Researcher: The target is a carph-isopro domain-containing protein from Neoroseomonas: MLDDIHISWIPLGMVLRELVSALGGQRVVAERLGVGVTAVSNWVVRDRVPAQHRLTLWQMALDAGLDWTPPGAEALRDKLRGASEAPEAA

The starting antibody, with VH and VL each numbered sequentially, is: VH: QVQLVQSGAELKKPGASVKLSCKASGYTFTSYAISWVKQATGQGLEWIGEIDPRRGAAYYNEKFKGRATLTADKSTSTAYMELRSLRSEDSAVYFCAREDSNFVLAIWGTGTTVTVSS VL: DIQMTQSPSSLSASVGDRVTITCKASDHIDNYLAWYQQKPGQAPRLLISGASTLQTGVPSRFSGSGTGKDYTLTISSLQPEDFATYYCQQYDSLPYTFGGGTKVEIK

Here is the predicted structure of the unmutated complex.
């Protein structure tokens, strides 16, 4: 069962609710993105963020040292982790 | 081309159920949510809810919660809406619409007419 | 829920006229506002998203403007094919809500 984690379940780093909490809450994130608090609340419930805010939110996560990745960017995240570790670790 | 093809018209009696289909093509089905929208004859548009095929999660307008069920089948790229305990006020055209990446309802299906009559 | 108040509910105009339709939200929607055109027997067609972004294939005589709670769709020179019902819709927050529609009739 656990040996199938790559096939049936690809773990995400953290969900949007955790990211928003770690960045200071829904009101703080809403203010930083220039959107309403209700919009952020609905994104959190849906675990989805509009494309126009994905890069900014990802930047905020990276600046805070948080392991949140936009949906669909998991492969890019993995390549960046591999590239970052290989050169400097050697 | 992105298309949403909806199932054919339905004639139902009060108290019955109906399950409408919305077959998607021309894009990665799990990348975008599908909303369902009701338009009763001579009336405006009313959002019923959305289904997120990636998570299998549905979100409903409270007005329809308890009677509507939204599902998605990844293997056939098809979204479904089931309405139970049909009433005459459920007579309407029901549209499916795909959200774009910014959540606007950009691509619409052709609609399915449901008629509920005694 | 955010209520969308659209006006007028109907209007009559001649080909070539400038047509203006307004939509007022009960709360700020941060330009998460779409405009749709619907002809009888057809699905709605997205004209404008983000309050002012014209969709591909939509004639440039259509434009959208507004901020906060107050939004406007303008048809600069009405054509015969523009006879339809127009709806605004907010997509800022769930549930998504539509205006009541504006039926545009040709005199």
């Amino acid at each position: 069962m656990l040996d199938d984690i790559h096939i049936s379940w690809i773990p995400l780093g953290m969900v949007l609710r955790e990211l928003v909490s770690a960045l200071g809450g829904q009101r703080v994130v809403a203010e930083r993105l220039g959107v309403g608090v209700t919009a952020v609340s609905n994104w959190v419930v849906r675990d989805r963020v509009p494309a126009q805010h994905r890069l900014t939110l990802w930047q905020m996560a990276l600046d805070a040292g948080l392991d949140w990745t936009p949906p669909g960017a998991e492969a890019l995240r993995d390549k960046l982790r591999g590239a970052s570790e290989a050169p400097e670790a050697a | 081309q992105v298309q949403l093809v909806q199932s054919g018209a339905e004639l139902k009696k009060p108290g019955a159920s109906v399950k409408l289909s919305c077959k998607a093509s021309g894009y990665t089905f799990t990348s975008y949510a599908i909303s369902w929208v009701k338009q009763a004859t001579g009336q405006g548009l009313e959002w019923i809810g959305e289904i997120d095929p990636r998570r299998g999660a549905a979100y409903y307008n409270e007005k329809f919660k308890g009677r509507a069920t939204l599902t998605a089948d990844k293997s056939t790229s098809t979204a479904y809406m089931e309405l139970r305990s049909l009433r005459s006020e459920d007579s309407a055209v029901y549209f499916c619409a795909r959200e774009d990446s910014n959540f606007v309802l950009a691509i619409w299906g052709t609609g399915t007419t449901v008629t509920v009559s005694s | 829920d955010i209520q969308m108040t659209q006006s007028p509910s109907s209007l009559s105009a001649s080909v070539g006229d400038r047509v203006t339709i307004t939509c007022k939200a009960s709360d700020h929607i941060d330009n998460y506002l779409a405009w749709y055109q619907q002809k009888p027997g057809q699905a709605p067609r997205l004209l404008i998203s983000g309050a002012s972004t014209l969709q591909t294939g939509v004639p440039s005589r259509f434009s959208g403007s507004g901020t906060g709670k107050d939004y406007t769709l303008t048809i600069s020179s009405l054509q015969p094919e523009d006879f339809a019902t127009y709806y605004c819709q907010q997509y800022d927050s769930l549930p998504y809500t539509f205006g009541g529609g504006t039926k545009v009739e040709i005199k």

Modeller: All structures and binding outcomes here are computed predictions, not measurements.

Researcher: The first trial is VH R54->Y, where the arginine hydrogen-bonds to the backbone of target D47. Does the variant outperform the starting design?

Modeller: No, it is predicted to underperform, and the change is dropped. No reliable pose emerges, but a neutral ring probably suits this acidic spot less well than a flexible, positive side chain.

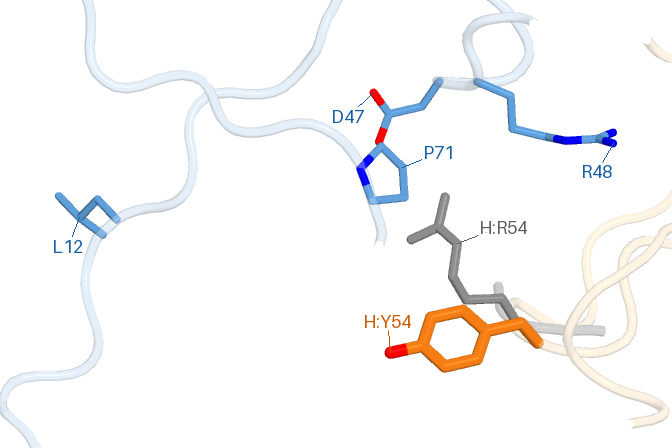
VH R54->Y near target D47 and R48, with the old side chain gray, the new one orange and target residues blue. The close-ups each come from a single predicted structure, whose polar contacts are dashed; only those that persist from model to model count as bonds in the text.

Researcher: Next come VL Y32->M and VL S93->R together. The tyrosine hydrogen-bonds to target Q52 and H53, and the serine rests against target T38. Is the pair a gain or a loss?

Modeller: A predicted gain, making this the best design so far. VL M32 lies against target Q52, VL R93 stays on target T38, and VH S101 adds a backbone hydrogen bond to target R54. The tyrosine's hydrogen bonds seem dispensable, though neither change can be credited alone.

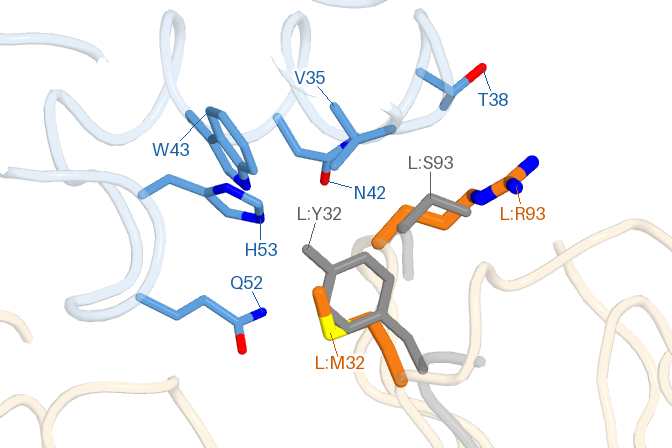
VL Y32->M and VL S93->R with target T38, Q52 and H53.

Researcher: VL L94 sits against target R46 and makes a backbone hydrogen bond to target N42. How does VL L94->D affect the favourability of binding?

Modeller: It falls sharply in the prediction, so leucine stays. The aspartate forms a salt bridge with target R46, but the N42 bond disappears, as do contacts from VH R55 to target D47 and VH Y59 to target V45. Nonpolar packing here is apparently worth more than another charge pair.

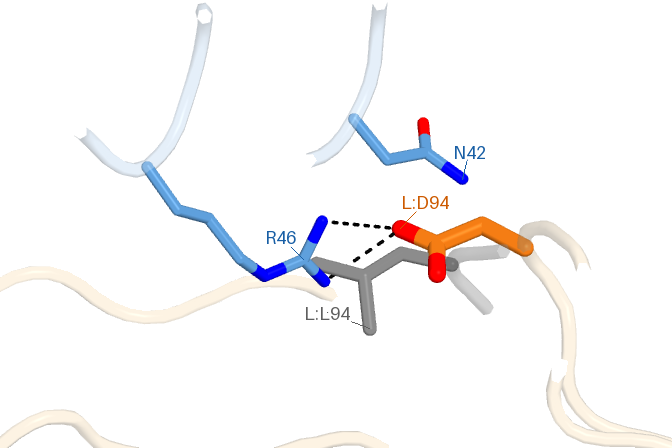
VL L94->D beside target N42 and R46.

Researcher: VH E50 forms salt bridges with target R46 and R48. Does VH E50->V beat the best design so far?

Modeller: No, it is predicted to do far worse and is discarded. The complex has no dependable pose. Valine cannot balance either arginine's charge, which likely explains the drop.

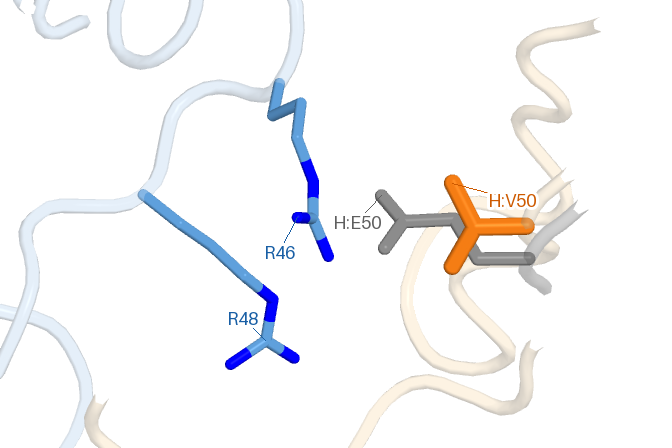
VH E50->V with target R46 and R48.

Researcher: VH S101 hydrogen-bonds backbone to backbone with target A51 and also has that bond to target R54. Would VH S101->M be a gain or a loss?

Modeller: A predicted loss, so serine remains. The A51 bond survives, but the one to target R54 goes. The larger side chain may nudge the loop out of position.

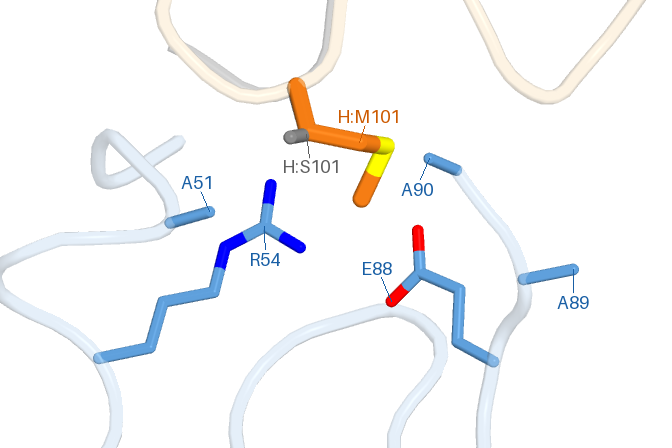
VH S101->M near target A51 and R54.

Researcher: VH Y59 lies against target V45 and R46 and hydrogen-bonds to the V45 backbone. What does VH Y59->G do to binding?

Modeller: Binding is expected to weaken, and the change is set aside. Glycine holds no lasting contact with the target. It presumably gives up the tyrosine's interactions and loosens the backbone while offering nothing in return.

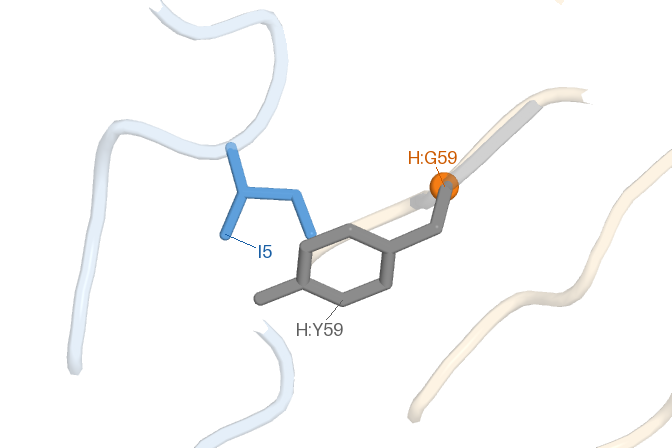
VH Y59->G, with the old binder overlaid on the new pose and target I5 drawn.

Researcher: Now VH D52->T comes with VH N102->G. The aspartate only grazes target R46 and R48, while the asparagine nestles against target A51 and Q52, hydrogen-bonding to their backbone. Does this variant outperform the best design so far?

Modeller: No, its predicted binding is much poorer, and neither change is kept. No trustworthy pose results. Losing a charge near the arginines or losing the asparagine's grip could each hurt, and this trial cannot separate them.

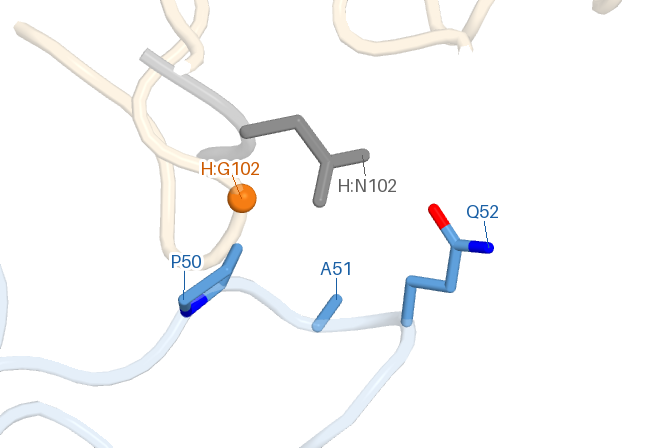
VH N102->G beside target P50, A51 and Q52.

Researcher: VL Y96 hydrogen-bonds to target R46. Is VL Y96->I a gain or a loss?

Modeller: A loss by prediction, so tyrosine is retained. Isoleucine makes no consistent target contact, and VH E99 loses its salt bridge to target R46. The tyrosine's reach and hydroxyl may help position that arginine.

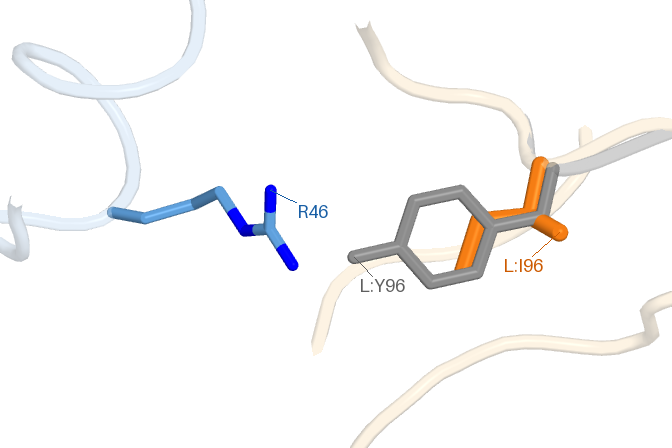
VL Y96->I with target R46.

Researcher: Consider VH F103->L with VL Y96->F. The VH phenylalanine presses against target R46, R48, V49 and P50, and the VL tyrosine has its bond to R46. How does binding respond?

Modeller: It becomes far less favourable in the model, and both changes are dropped. The pose is too uncertain to read. Leucine may fill the space poorly, and phenylalanine at VL 96 lacks the hydroxyl, but their shares of the loss are unknown.

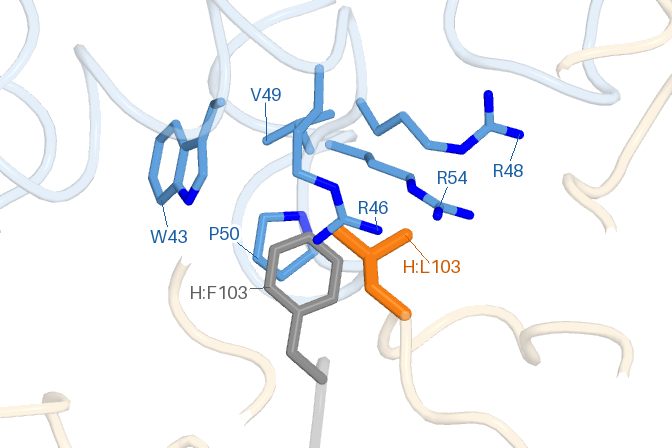
VH F103->L among target R46, R48, V49 and P50.

Researcher: The next trial is VH Y59->E, again replacing the tyrosine that contacts target V45 and R46. Does it outperform the best design so far?

Modeller: Yes, it is predicted to, and it is carried forward. The glutamate only brushes those residues. However, VH D52 gains a salt bridge to target R48, while VH R55 now bonds to the target V45 backbone and leans on R46. Unlike glycine, glutamate adds negative charge near the target's arginines, which may help its neighbours settle.

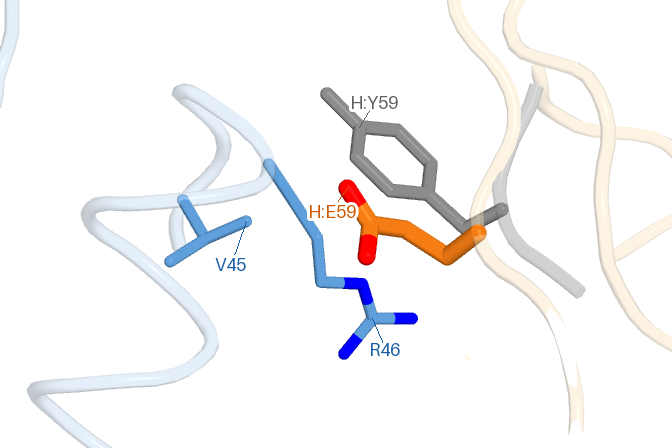
VH Y59->E beside target V45 and R46.

Researcher: VH R54 now has both a backbone hydrogen bond and a salt bridge to target D47. Would VH R54->P be a gain or a loss?

Modeller: A large predicted loss, so arginine stays. No convincing pose is found. Like tyrosine, proline cannot pair with the aspartate's charge, and its rigid ring may also distort the loop.

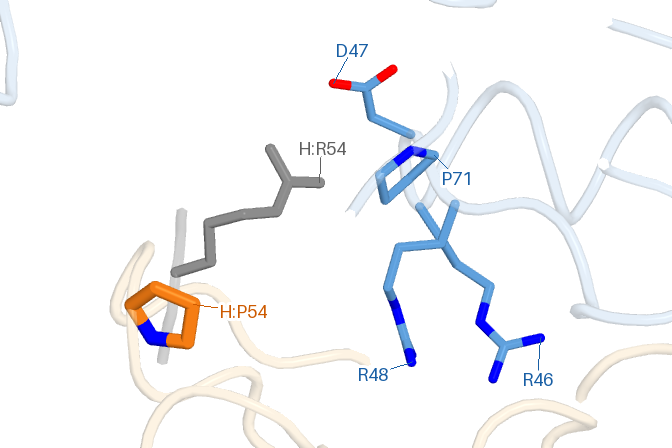
VH R54->P near target R46, D47 and R48.

Researcher: How does VH F103->E, replacing the ring that lies against target R46, R48, V49 and P50, affect the favourability of binding?

Modeller: Computed favourability drops steeply, and the change is rejected. With no reliable pose, I can only infer that this spot needs nonpolar bulk despite the nearby arginines. Burying a carboxylate against valine and proline would be costly.

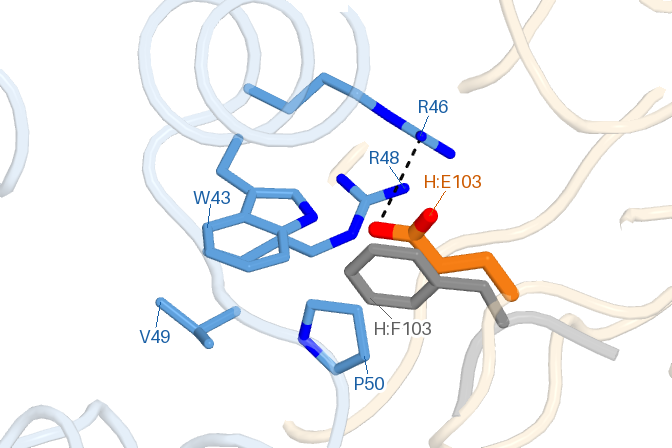
VH F103->E among target W43, R46, R48, V49 and P50.

Researcher: VL D92 makes only slight contact with target A39. Does VL D92->Q improve on the best design so far?

Modeller: Yes, the prediction favours it, and it is adopted. Glutamine hydrogen-bonds to target T38 and settles against A39. Its longer, neutral side chain probably reaches this uncharged stretch of helix more comfortably.

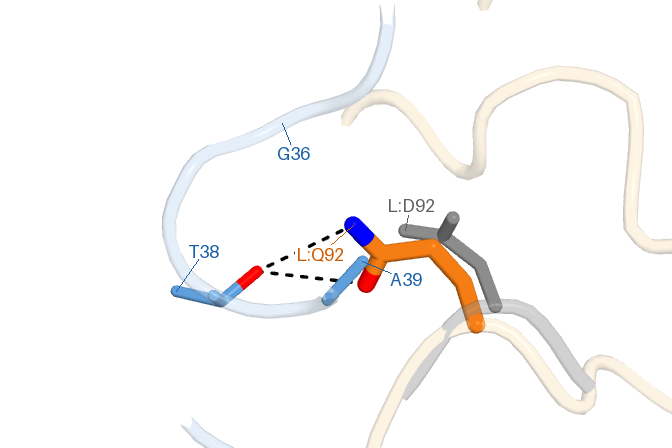
VL D92->Q with target G36, T38 and A39.

Researcher: Now VH D52->T comes alone. Despite the salt bridge seen earlier, the aspartate only skims target R46 and R48 in this comparison. Gain or loss?

Modeller: A modelled loss, so aspartate remains. Threonine still grazes target R48, but VH R54 loses both interactions with target D47, and VH R55 loses its bond to the target V45 backbone. The aspartate may therefore organise the binder's own loop. The earlier pairing with VH N102->G fared worse, hinting that the asparagine matters too, although the surrounding design differed.

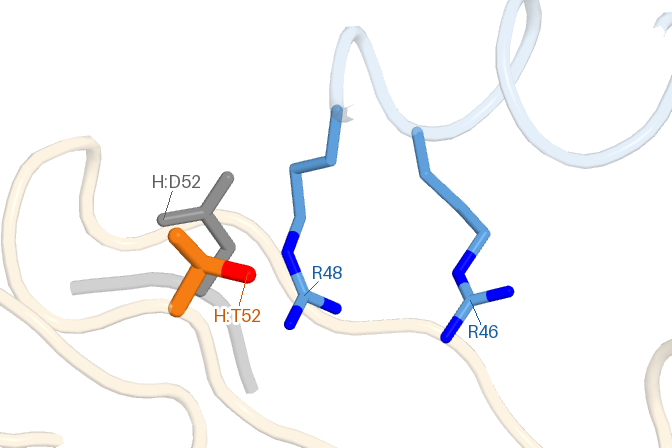
VH D52->T near target R46 and R48.

Researcher: What does VH F103->M do to binding, given the phenylalanine's contacts with target R46, R48, V49 and P50?

Modeller: Predicted favourability goes up, and the change is kept. Methionine holds on to target R48, V49 and P50 and trades R46 for W43, which VL M32 now touches too. VH E99 loses its salt bridge to target R46, evidently a tolerable cost. A flexible nonpolar chain may fit this surface better than a ring, a branched leucine or a charged glutamate, though leucine appears only alongside another change.

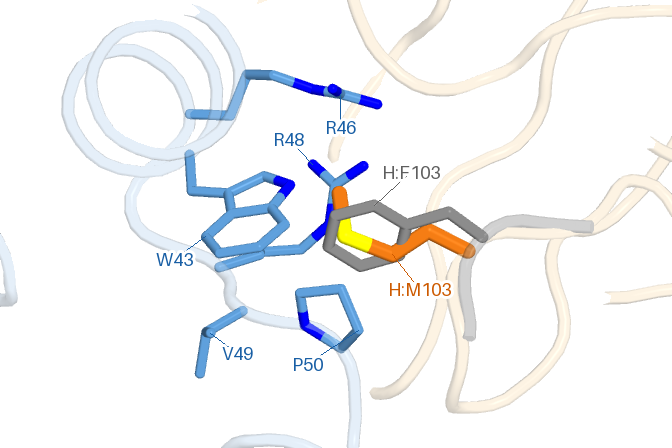
VH F103->M among target W43, R46, R48, V49 and P50.

Researcher: Which design is best overall?

Modeller: The one combining VH Y59->E and F103->M with VL Y32->M, D92->Q and S93->R. It is predicted to bind far better than the start, with a confidently modelled interface. Its sequence is: VH: QVQLVQSGAELKKPGASVKLSCKASGYTFTSYAISWVKQATGQGLEWIGEIDPRRGAAEYNEKFKGRATLTADKSTSTAYMELRSLRSEDSAVYFCAREDSNMVLAIWGTGTTVTVSS VL: DIQMTQSPSSLSASVGDRVTITCKASDHIDNMLAWYQQKPGQAPRLLISGASTLQTGVPSRFSGSGTGKDYTLTISSLQPEDFATYYCQQYQRLPYTFGGGTKVEIK

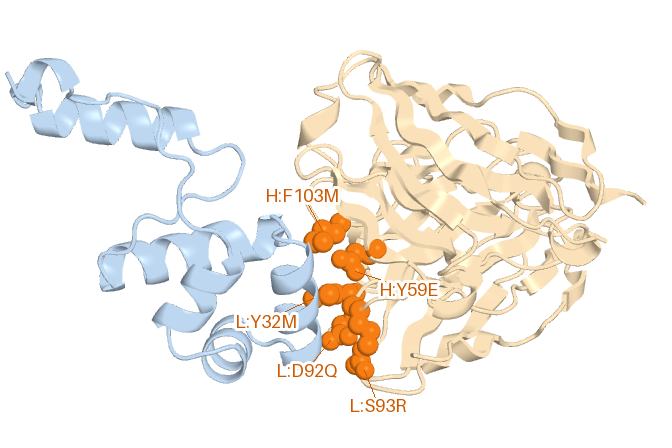
The whole final complex, with the target pale blue, the binder pale orange and side chains that differ from the start as orange spheres.

Researcher: What does this target want from a binder?

Modeller: The predictions favour charge pairing around target R46, D47 and R48. Acidic VH E50 meets both arginines, VH D52 and E99 meet R48, and basic VH R54 meets D47. VH R55 bonds to the neighbouring target backbone, with a glutamate at VH 59 apparently helping indirectly. Target R46 also takes a hydrogen bond from VL Y96 and nonpolar packing from VL L94.

Target W43, V49 and P50 favour a flexible hydrophobic partner, methionine at VH 103, with VL M32 covering target V35 and W43. Polar VL Q92 and R93 suit target T38, while small VH S101 and polar VH N102 hold the backbone around target A51 and Q52.

The predictions argue against removing the charges at VH 50, 52 and 54, enlarging VH S101, putting glycine at VH 59 or replacing VL Y96. They also disfavour acids at VL 94 and VH 103, where a nearby target arginine does not appear to make up for lost nonpolar packing.